Side-chain recognition of the protease Prp by an antibody Fv

The target is the ribosomal processing cysteine protease Prp from Paenibacillus: MITVTFVRSAANRRIVSFAVSGHADYAKRGRDIVCAGVSAVTVGTVNAIEAVAGVALPASMRDGWVQSDIPTQADPSVDERVQLLLEGMAVMIDTIQQSYGKYVAIQEQLVE

The starting binder is an Fv, numbered sequentially along each chain: VH: EVQLVESGGGLVQPKGSLKLSCAASGFKFDKEMMNWVRQAPGKGLEWVARILNELGNYATYYADSVKDRFTISRDDSQSMLYLQMNNLKTEDTAMYYCVRFLRTFLSFDDSRRSSYWGQGTLVTVSA VL: DIQMTQSTSSLSASLGDRVTISCRASQDISMLVNWYQQKPDGTVKVLIYYADNRYSGVPSRFSGSGSGTDYSLTISNLEQEDIATYFCQQYYQLRHTFGGGTKLEIK

The predicted pose of the binder on its target:
Amino acid sequence: MITVTFVRSAANRRIVSFAVSGHADYAKRGRDIVCAGVSAVTVGTVNAIEAVAGVALPASMRDGWVQSDIPTQADPSVDERVQLLLEGMAVMIDTIQQSYGKYVAIQEQLVE
Amino acid sequence: EVQLVESGGGLVQPKGSLKLSCAASGFKFDKEMMNWVRQAPGKGLEWVARILNELGNYATYYADSVKDRFTISRDDSQSMLYLQMNNLKTEDTAMYYCVRFLRTFLSFDDSRRSSYWGQGTLVTVSA
Amino acid sequence: DIQMTQSTSSLSASLGDRVTISCRASQDISMLVNWYQQKPDGTVKVLIYYADNRYSGVPSRFSGSGSGTDYSLTISNLEQEDIATYFCQQYYQLRHTFGGGTKLEIK
């Protein structure tokens, strides 16, 4: 099972980090469309944030799995664009989970 | 081979204007965010401005020291970066570098992890 | 803006020495730090990215370390070509800032 975790601020629900875990070492071609889908969404979102909003995330990638903290931007409009892209990622992961719920778990954690 | 070649520097009086150019080659210029960085004589490096590519809707960002006086722009068809400098001050005296900063882009293509700096063009603002 | 402070502006060392250049950020920057070398002729190149990753082609005698607010560049087995000014840079925020630089000289 793939687990996608979003950590949010309890105060304003801003996404402060995310991580993907599960079978991170699995790479057999053409076998697991759920892994491919989650990987494409998460990698693509990190790259979109850099390309579209100009913000580099402290992202790390191991065997196609991604995790990152989300730096707060001094310019609120830039921070809002980053958050919009991350909320888009959350919706895309939810969409995959609705069709493949036996293979994807979505977790939310709140922090102060 | 990546090259960034600045031009258009020179001597200008305070409150004057100057336009810098940077000719880029050896990479997909239209895919990159581009920057100007300056270095006053005997001083450290200061980021001046950034422009995103088409995917970022060509959004621009400026250091507070130059905001409302400088305008960064680009011509993707000619692979050119520009810096229009208006209302120049003596503290704007510096070597101006055209820069592609290293991206953290998750990719197996190391060419996107490259940081490239031009040789710089000198701007002197003196009465 | 995030201030980057290199407390040592000039450093003198001998060939073969090990030197450490420090950089402090005004807030936690999550290792989003690059290190640059500026040669005396003015050319600038990246040495270290993401606090501790050597850029391709950079000699193994260069290494980066740190976390939170405190970062450093270490040069072991110092060589003549290492005469340069070294800058740290944060990219935690879109508005990048640089340290003031540390000039390295060989005595």
């Amino acid at each position: 099972m793939i687990t996608v975790t979003f950590v949010r601020s309890a105060a304003n629900r801003r996404i402060v980090s995310f991580a993907v875990s599960g079978h991170a070492d699995y790479a057999k071609r053409g076998r697991d469309i759920v892994c491919a889908g989650v990987s494409a969404v998460t990698v693509g979102t990190v790259n979109a944030i850099e390309a579209v909003a100009g913000v580099a995330l402290p992202a790390s990638m191991r065997d196609g799995w991604v995790q990152s903290d989300i730096p707060t931007q001094a310019d609120p409009s830039v921070d809002e664009r980053v958050q919009l892209l991350l909320e888009g990622m959350a919706v895309m992961i939810d969409t995959i989970q609705q069709s493949y719920g036996k293979y994807v778990a979505i977790q939310e954690q709140l922090v102060e | 081979e990546v090259q960034l070649v600045e031009s258009g520097g020179g001597l200008v009086q305070p409150k004057g204007s100057l336009k810098l150019s940077c000719a880029a080659s050896g990479f997909k210029f239209d895919k990159e965010m581009m920057n100007w960085v300056r270095q006053a004589p005997g001083k450290g490096l200061e980021w001046v401005a950034r422009i995103l590519n088409e995917l970022g809707n060509y959004a621009t960002y400026y250091a507070d020291s130059v905001k409302d006086r400088f305008t960064i722009s680009r011509d993707d068809s000619q692979s050119m970066l520009y810096l229009q400098m208006n209302n120049l001050k003596t503290e704007d005296t510096a070597m101006y570098y055209c820069v592609r900063f290293l991206r953290t882009f998750l990719s197996f293509d190391d060419s996107r992890r490259s940081s490239y700096w031009g040789q710089g063009t000198l701007v002197t603002v003196s009465a | 803006d995030i201030q980057m402070t290199q407390s040592t502006s000039s450093l003198s060392a001998s060939l073969g020495d090990r030197v450490t250049i420090s950089c402090r950020a005004s807030q936690d920057i999550s290792m989003l730090v690059n290190w640059y070398q500026q040669k005396p002729d003015g050319t600038v190149k990246v040495l270290i990215y993401y606090a501790d990753n050597r850029y391709s082609g950079v000699p193994s005698r260069f290494s980066g370390s740190g976390s939170g607010t405190d970062y450093s560049l270490t040069i072991s087995n110092l060589e003549q070509e290492d005469i340069a000014t070294y800058f740290c840079q944060q990219y935690y925020q879109l508005r990048h800032t640089f340290g003031g630089g540390t000039k390295l000289e060989i005595k």

The site includes a target helix bearing Val43, Val46, Asn47 and Glu50, the following loop from Gly54 to Ala59, and a stretch from Pro71 to Arg81. CDR-H3 lies against the helix, while VL meets the loop and the region around Gln73. All structures and binding outcomes here are computational predictions, not assay results. Each mutant is compared with its parent, the best design up to that point.

The first mutant combines VH M33K/R50K/L52M with VL L32M. VH Met33 and Leu52 rest against target Gly54, VH Arg50 hydrogen-bonds to its backbone, and VL Leu32 contacts target Leu57 and Pro58. The mutant ranks worse and is dropped. VH Met52 preserves its contact and VL Met32 adds target Ala56, but both lysines merely graze the target. Weaker contact around Gly54 may be the cost, though no substitution is isolated.

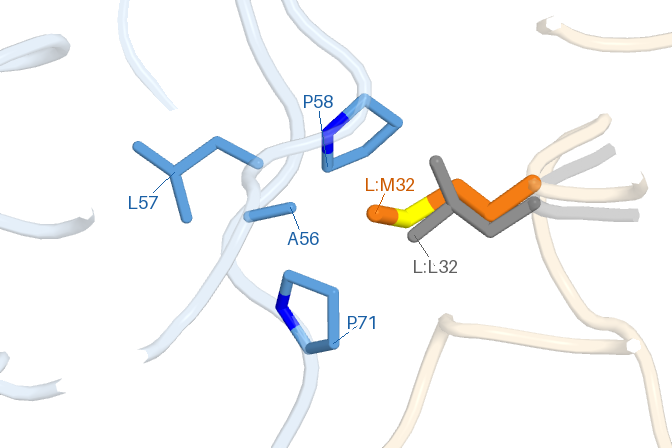
VL L32M with target Ala56, Leu57, Pro58 and Pro71; in the close-ups the old side chain is gray, the new one orange and the target blue. These views use one predicted model apiece and draw its polar contacts as dashes; only those that persist from model to model count as bonds in the text.

VH S107R changes a CDR-H3 serine that has no persistent target contact. It is predicted to be harmless but no improvement, so the parent stays. The arginine only brushes target Met61, apparently too little to matter.

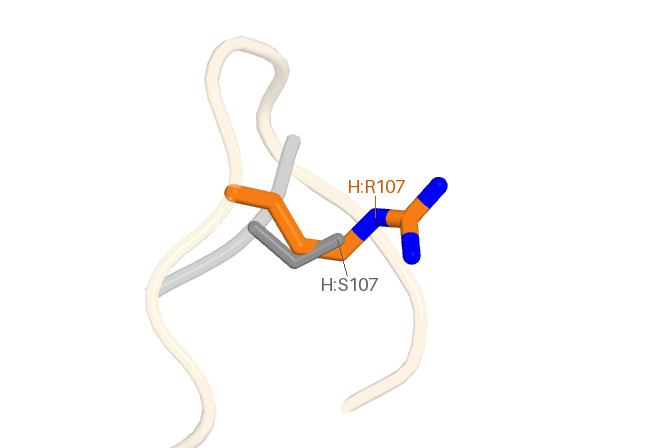
VH S107R, with no target residue close enough to be drawn.

In VH K28T/M33F/T104Q/S107R, Lys28 and Ser107 start without lasting contacts. Met33 touches target Gly54, while Thr104 hydrogen-bonds to target Glu50 through both backbone and side chain and lies against Ala56. This mutant outperforms the parent in silico by a wide margin and replaces it. Phe33 spans target Ala51 and Gly54, small residues that leave room for a ring. Gln104 retains the backbone bond to Glu50 and reaches the backbone of target Leu57. Arg107 now bonds to target Ser39 and leans on Val43, while Thr28 remains unengaged. VL gains bonds to the target backbone at Ala59 and Ala74, although VH Arg50 and Leu52 release Gly54. Since S107R alone changed little, the gain probably needs at least one of its companions.

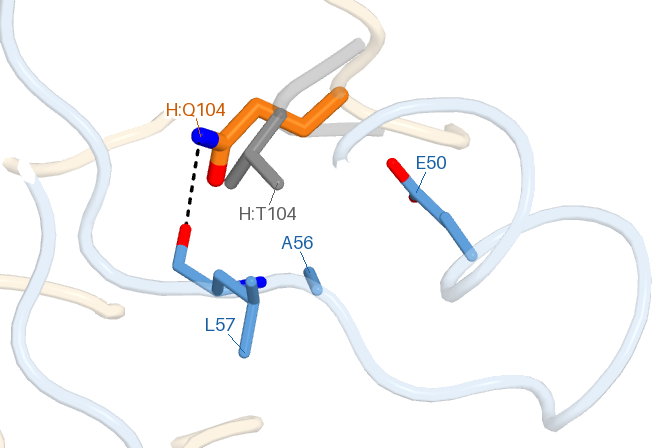
VH T104Q with target Glu50, Ala56 and Leu57.

VH L52F alters a CDR-H2 leucine that now only skims target Val52, Ala53 and Arg81. The substitution is computed to be favorable and is kept. The phenylalanine settles against target Ala53, suggesting that the larger ring closes a gap. Elsewhere, VH Phe33 gains target Val52, VH Leu106 gains Met61 and VH Tyr61 bonds to Asp75, while VL Leu94 loses its backbone bond to Gln73.

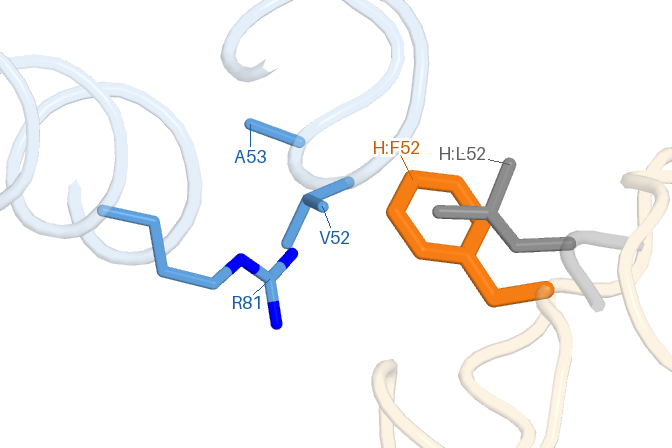
VH L52F with target Val52, Ala53 and Arg81.

VH F105L replaces a CDR-H3 ring that covers target Asn47, Glu50 and Ala51, at a position whose backbone bonds to Glu50. The mutant underperforms in silico and is set aside. Leucine keeps the backbone bond but packs only against Asn47, and neighboring VH Leu106 loses target Ala59 and Met61. A broad, flat ring probably covers this helix face better than a branched chain can.

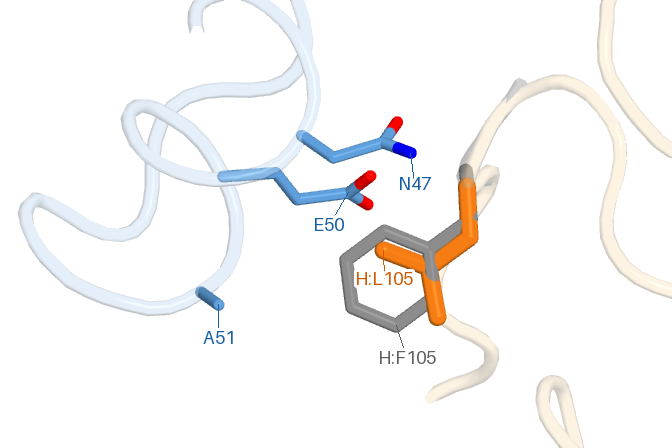
VH F105L with target Asn47, Glu50 and Ala51.

VL Y92M/L94Q changes CDR-L3, where Tyr92 lies against target Pro71 and Leu94 against target Gly54 and Val78. The pair is predicted to be helpful and is carried forward. Met92 keeps Pro71 and bonds through its backbone to target Gln73. Gln94 hydrogen-bonds to Gln73 and the Gly54 backbone, while VH Phe52 shifts from target Ala53 to Val78. An amide may suit these polar groups better than leucine does, but the two substitutions cannot be credited separately.

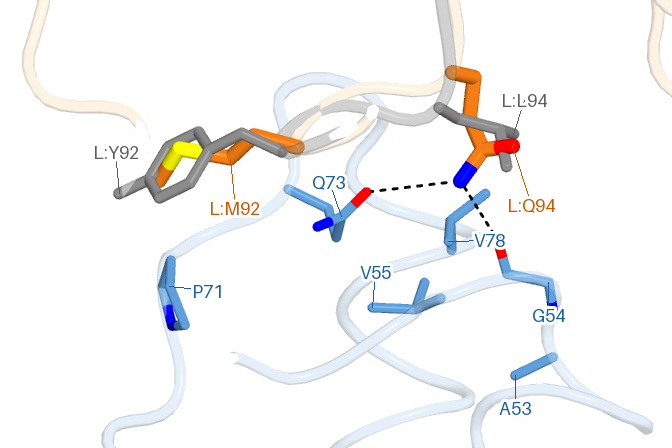
VL Y92M/L94Q with target Gly54, Pro71, Gln73 and Val78.

VH L106F is combined with VL L32V/Y50F/Y91G. VH Leu106 sits among target Val43, Val46, Ala59 and Val66, its backbone bonded to Asn47. In VL, Leu32 touches target Ala56 and Pro58, Tyr91 touches Ala56, and Tyr50 lies against Pro58 and Ala59 and bonds to their backbone. The combination is computed to be unfavorable and is not kept. VH Phe106 extends to target Ser60 and Met61, but VL Val32 hardly reaches the loop, Gly91 loses contact, and Phe50 moves to Ala56 and Leu57 without hydrogen bonds. VH Gln104 and VL Gln94 also lose bonds. A looser hold on the loop plausibly outweighs anything the new VH ring offers.

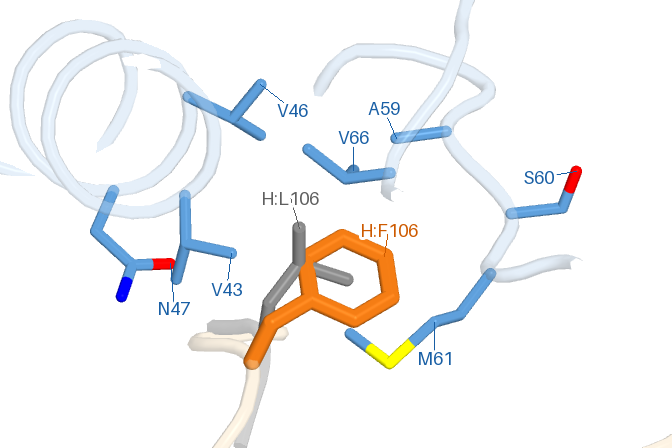
VH L106F with target Val43, Val46, Ala59, Ser60, Met61 and Val66.

VH R107H accompanies VL L32N/Y50D/Y91F. VH Arg107 now rests on target Val43 and bonds to the Gly64 backbone, and the three VL residues line the loop at Ala56, Pro58 and Ala59. The mutant ranks far worse and is discarded. No reliable bound arrangement emerges, so there are no new contacts to read. Placing asparagine and aspartate against nonpolar loop side chains is one possible cause.

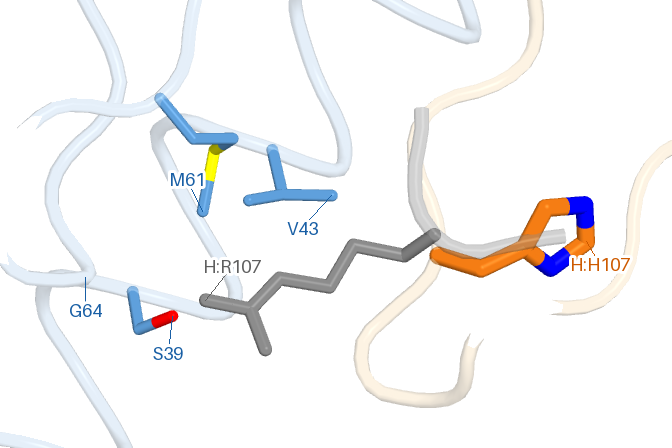
VH R107H with target Ser39, Val43, Met61 and Gly64.

VH F105K puts a positive charge in place of the ring over target Asn47, Glu50 and Ala51. It is predicted to be harmful, and phenylalanine stays. Lysine keeps the backbone bond to Glu50 but shows neither a salt bridge nor the ring's packing, and VL Gln94 loses its bond to target Gln73. As with leucine, lost coverage of the helix is the likely reason.

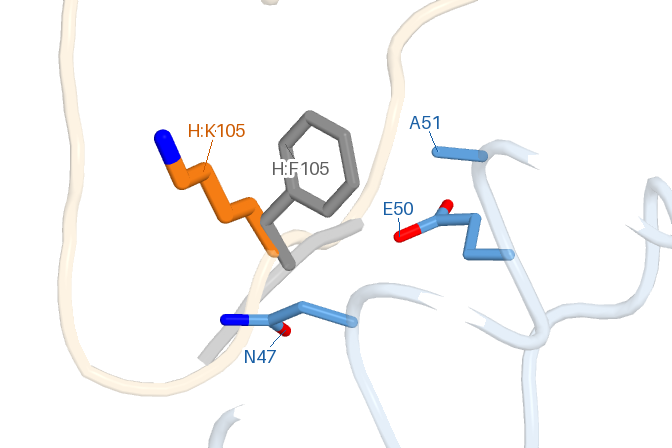
VH F105K with target Asn47, Glu50 and Ala51.

VH F108R exchanges a phenylalanine in marginal contact with target Asn47. The mutant ranks level with the parent, which is retained. Arginine makes the same faint contact, so this position seems too peripheral for the change in chemistry to count.

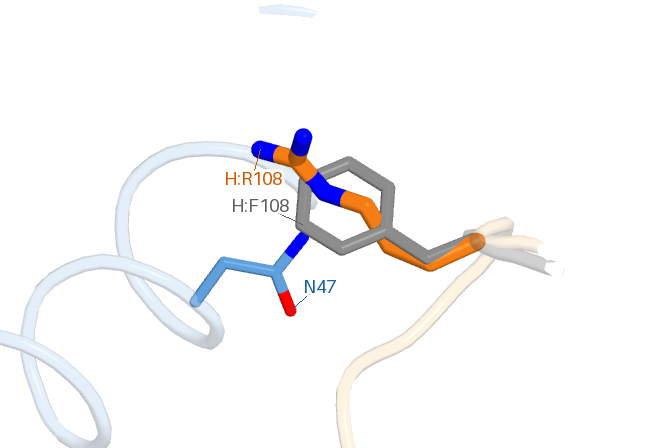
VH F108R with target Asn47.

VH R103Y is paired with VL Q94R. VH Arg103 only grazes target Glu50, while VL Gln94 bonds to target Gly54 and Gln73. The pair is computed to be strongly unfavorable and is dropped. The complex cannot be modelled with confidence, leaving the cause open. Arginine may fit the glutamine's place poorly, or removing a positive charge near Glu50 may matter.

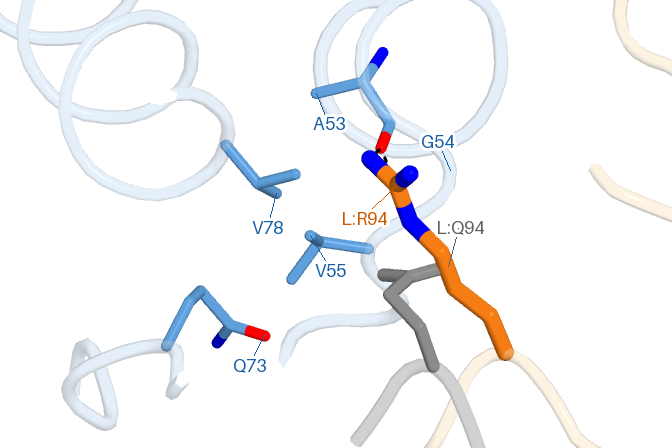
VL Q94R with target Ala53, Gly54, Val55, Gln73 and Val78.

VH F52L/F105L/R107L with VL Q94L places leucine at four interface positions. VH Phe52 touches target Val78, Phe105 covers the helix, Arg107 meets Val43 and Gly64, and VL Gln94 links Gly54 and Gln73. The mutant underperforms severely in silico and is abandoned, with no dependable binding geometry. Leucine already ranked below phenylalanine at VH 52 and 105, and it cannot form the side-chain hydrogen bonds of the other two residues, so several losses probably add up.

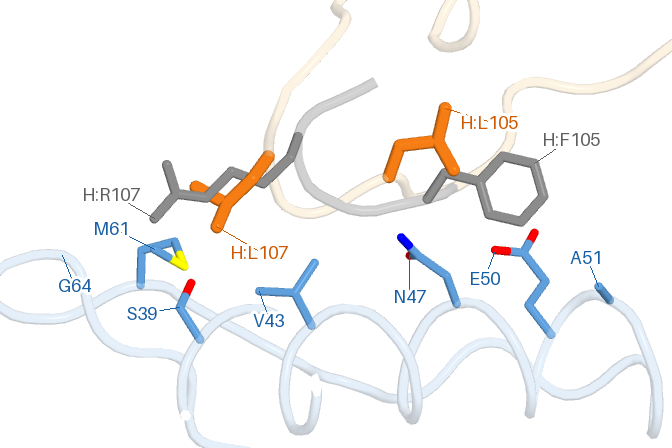
VH F105L/R107L with target Val43, Asn47, Glu50, Ala51 and Gly64.

VL Y50M replaces the CDR-L2 tyrosine that contacts target Pro58 and Ala59 and bonds to their backbone. It is computed to be roughly neutral and is not adopted. Methionine holds only Pro58. VH Gln104 loses its bond to target Leu57 and VL Leu32 leaves Ala56, while VH Arg50 regains the Gly54 backbone. The tyrosine's hydrogen bonds thus appear dispensable, which cautions against blaming Y50F alone for the earlier decline.

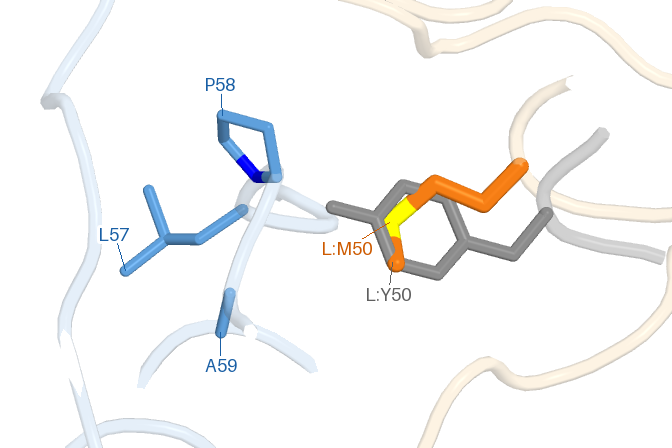
VL Y50M with target Leu57, Pro58 and Ala59.

VH L106I alters the branching of the side chain among target Val43, Val46, Ala59 and Val66. The ranking is essentially unchanged, and leucine stays. Isoleucine gives up Ala59 but keeps the valines and the backbone bond to target Asn47. This hydrophobic patch seems to accept either shape.

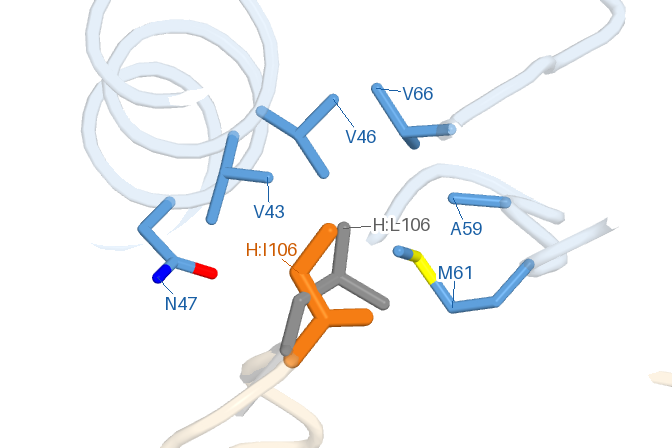
VH L106I with target Val43, Val46, Asn47, Ala59 and Val66.

VH F105I with VL Q94M changes both the ring over target Asn47, Glu50 and Ala51 and the amide bonded to target Gly54 and Gln73. The mutant ranks much worse and is dropped. VH Ile105 scarcely meets the helix and lacks the backbone bond to Glu50. VL Met94 lies against target Gly54 and Val78 without hydrogen bonds, much as leucine did. Both losses may contribute, the first in keeping with the other replacements of Phe105.

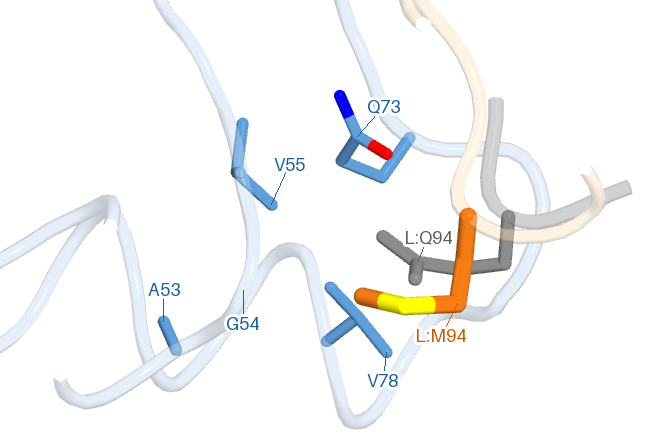
VL Q94M with target Gly54, Gln73 and Val78.

The best design overall carries VH K28T/M33F/L52F/T104Q/S107R and VL Y92M/L94Q. It ranks far better than the start, with a confidently predicted interface: VH: EVQLVESGGGLVQPKGSLKLSCAASGFTFDKEFMNWVRQAPGKGLEWVARIFNELGNYATYYADSVKDRFTISRDDSQSMLYLQMNNLKTEDTAMYYCVRFLRQFLRFDDSRRSSYWGQGTLVTVSA VL: DIQMTQSTSSLSASLGDRVTISCRASQDISMLVNWYQQKPDGTVKVLIYYADNRYSGVPSRFSGSGSGTDYSLTISNLEQEDIATYFCQQYMQQRHTFGGGTKLEIK

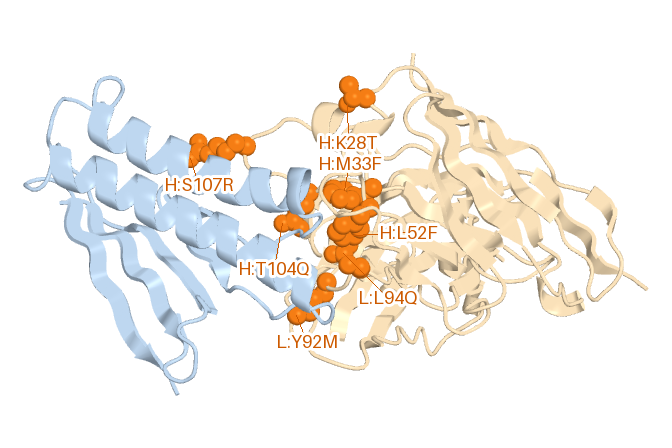
The final complex, with the target pale blue, the binder pale orange and the side chains that differ from the start as orange spheres.

For this target, the predictions favor a CDR-H3 that covers the helix and hydrogen-bonds through its backbone to Asn47 and Glu50. VH 105 is best as phenylalanine, and VH 106 as leucine or isoleucine against the target's valines. Phenylalanine is also preferred at VH 52, near target Ala53 and Val78. With evidence only from combined substitutions, the models favor phenylalanine at VH 33 over target Ala51 and Gly54, methionine at VL 92 against Pro71, and long hydrogen-bonding side chains at VH 104 (glutamine), VH 107 (arginine) and VL 94 (glutamine).

VH 108 tolerates arginine, and VL 50 tolerates methionine. The predictions argue against aliphatic residues or lysine at VH 105 and, less directly, against replacing VL Gln94, putting lysines at VH 33 and 50, or introducing small or polar VL side chains along the target loop from Ala56 to Ala59.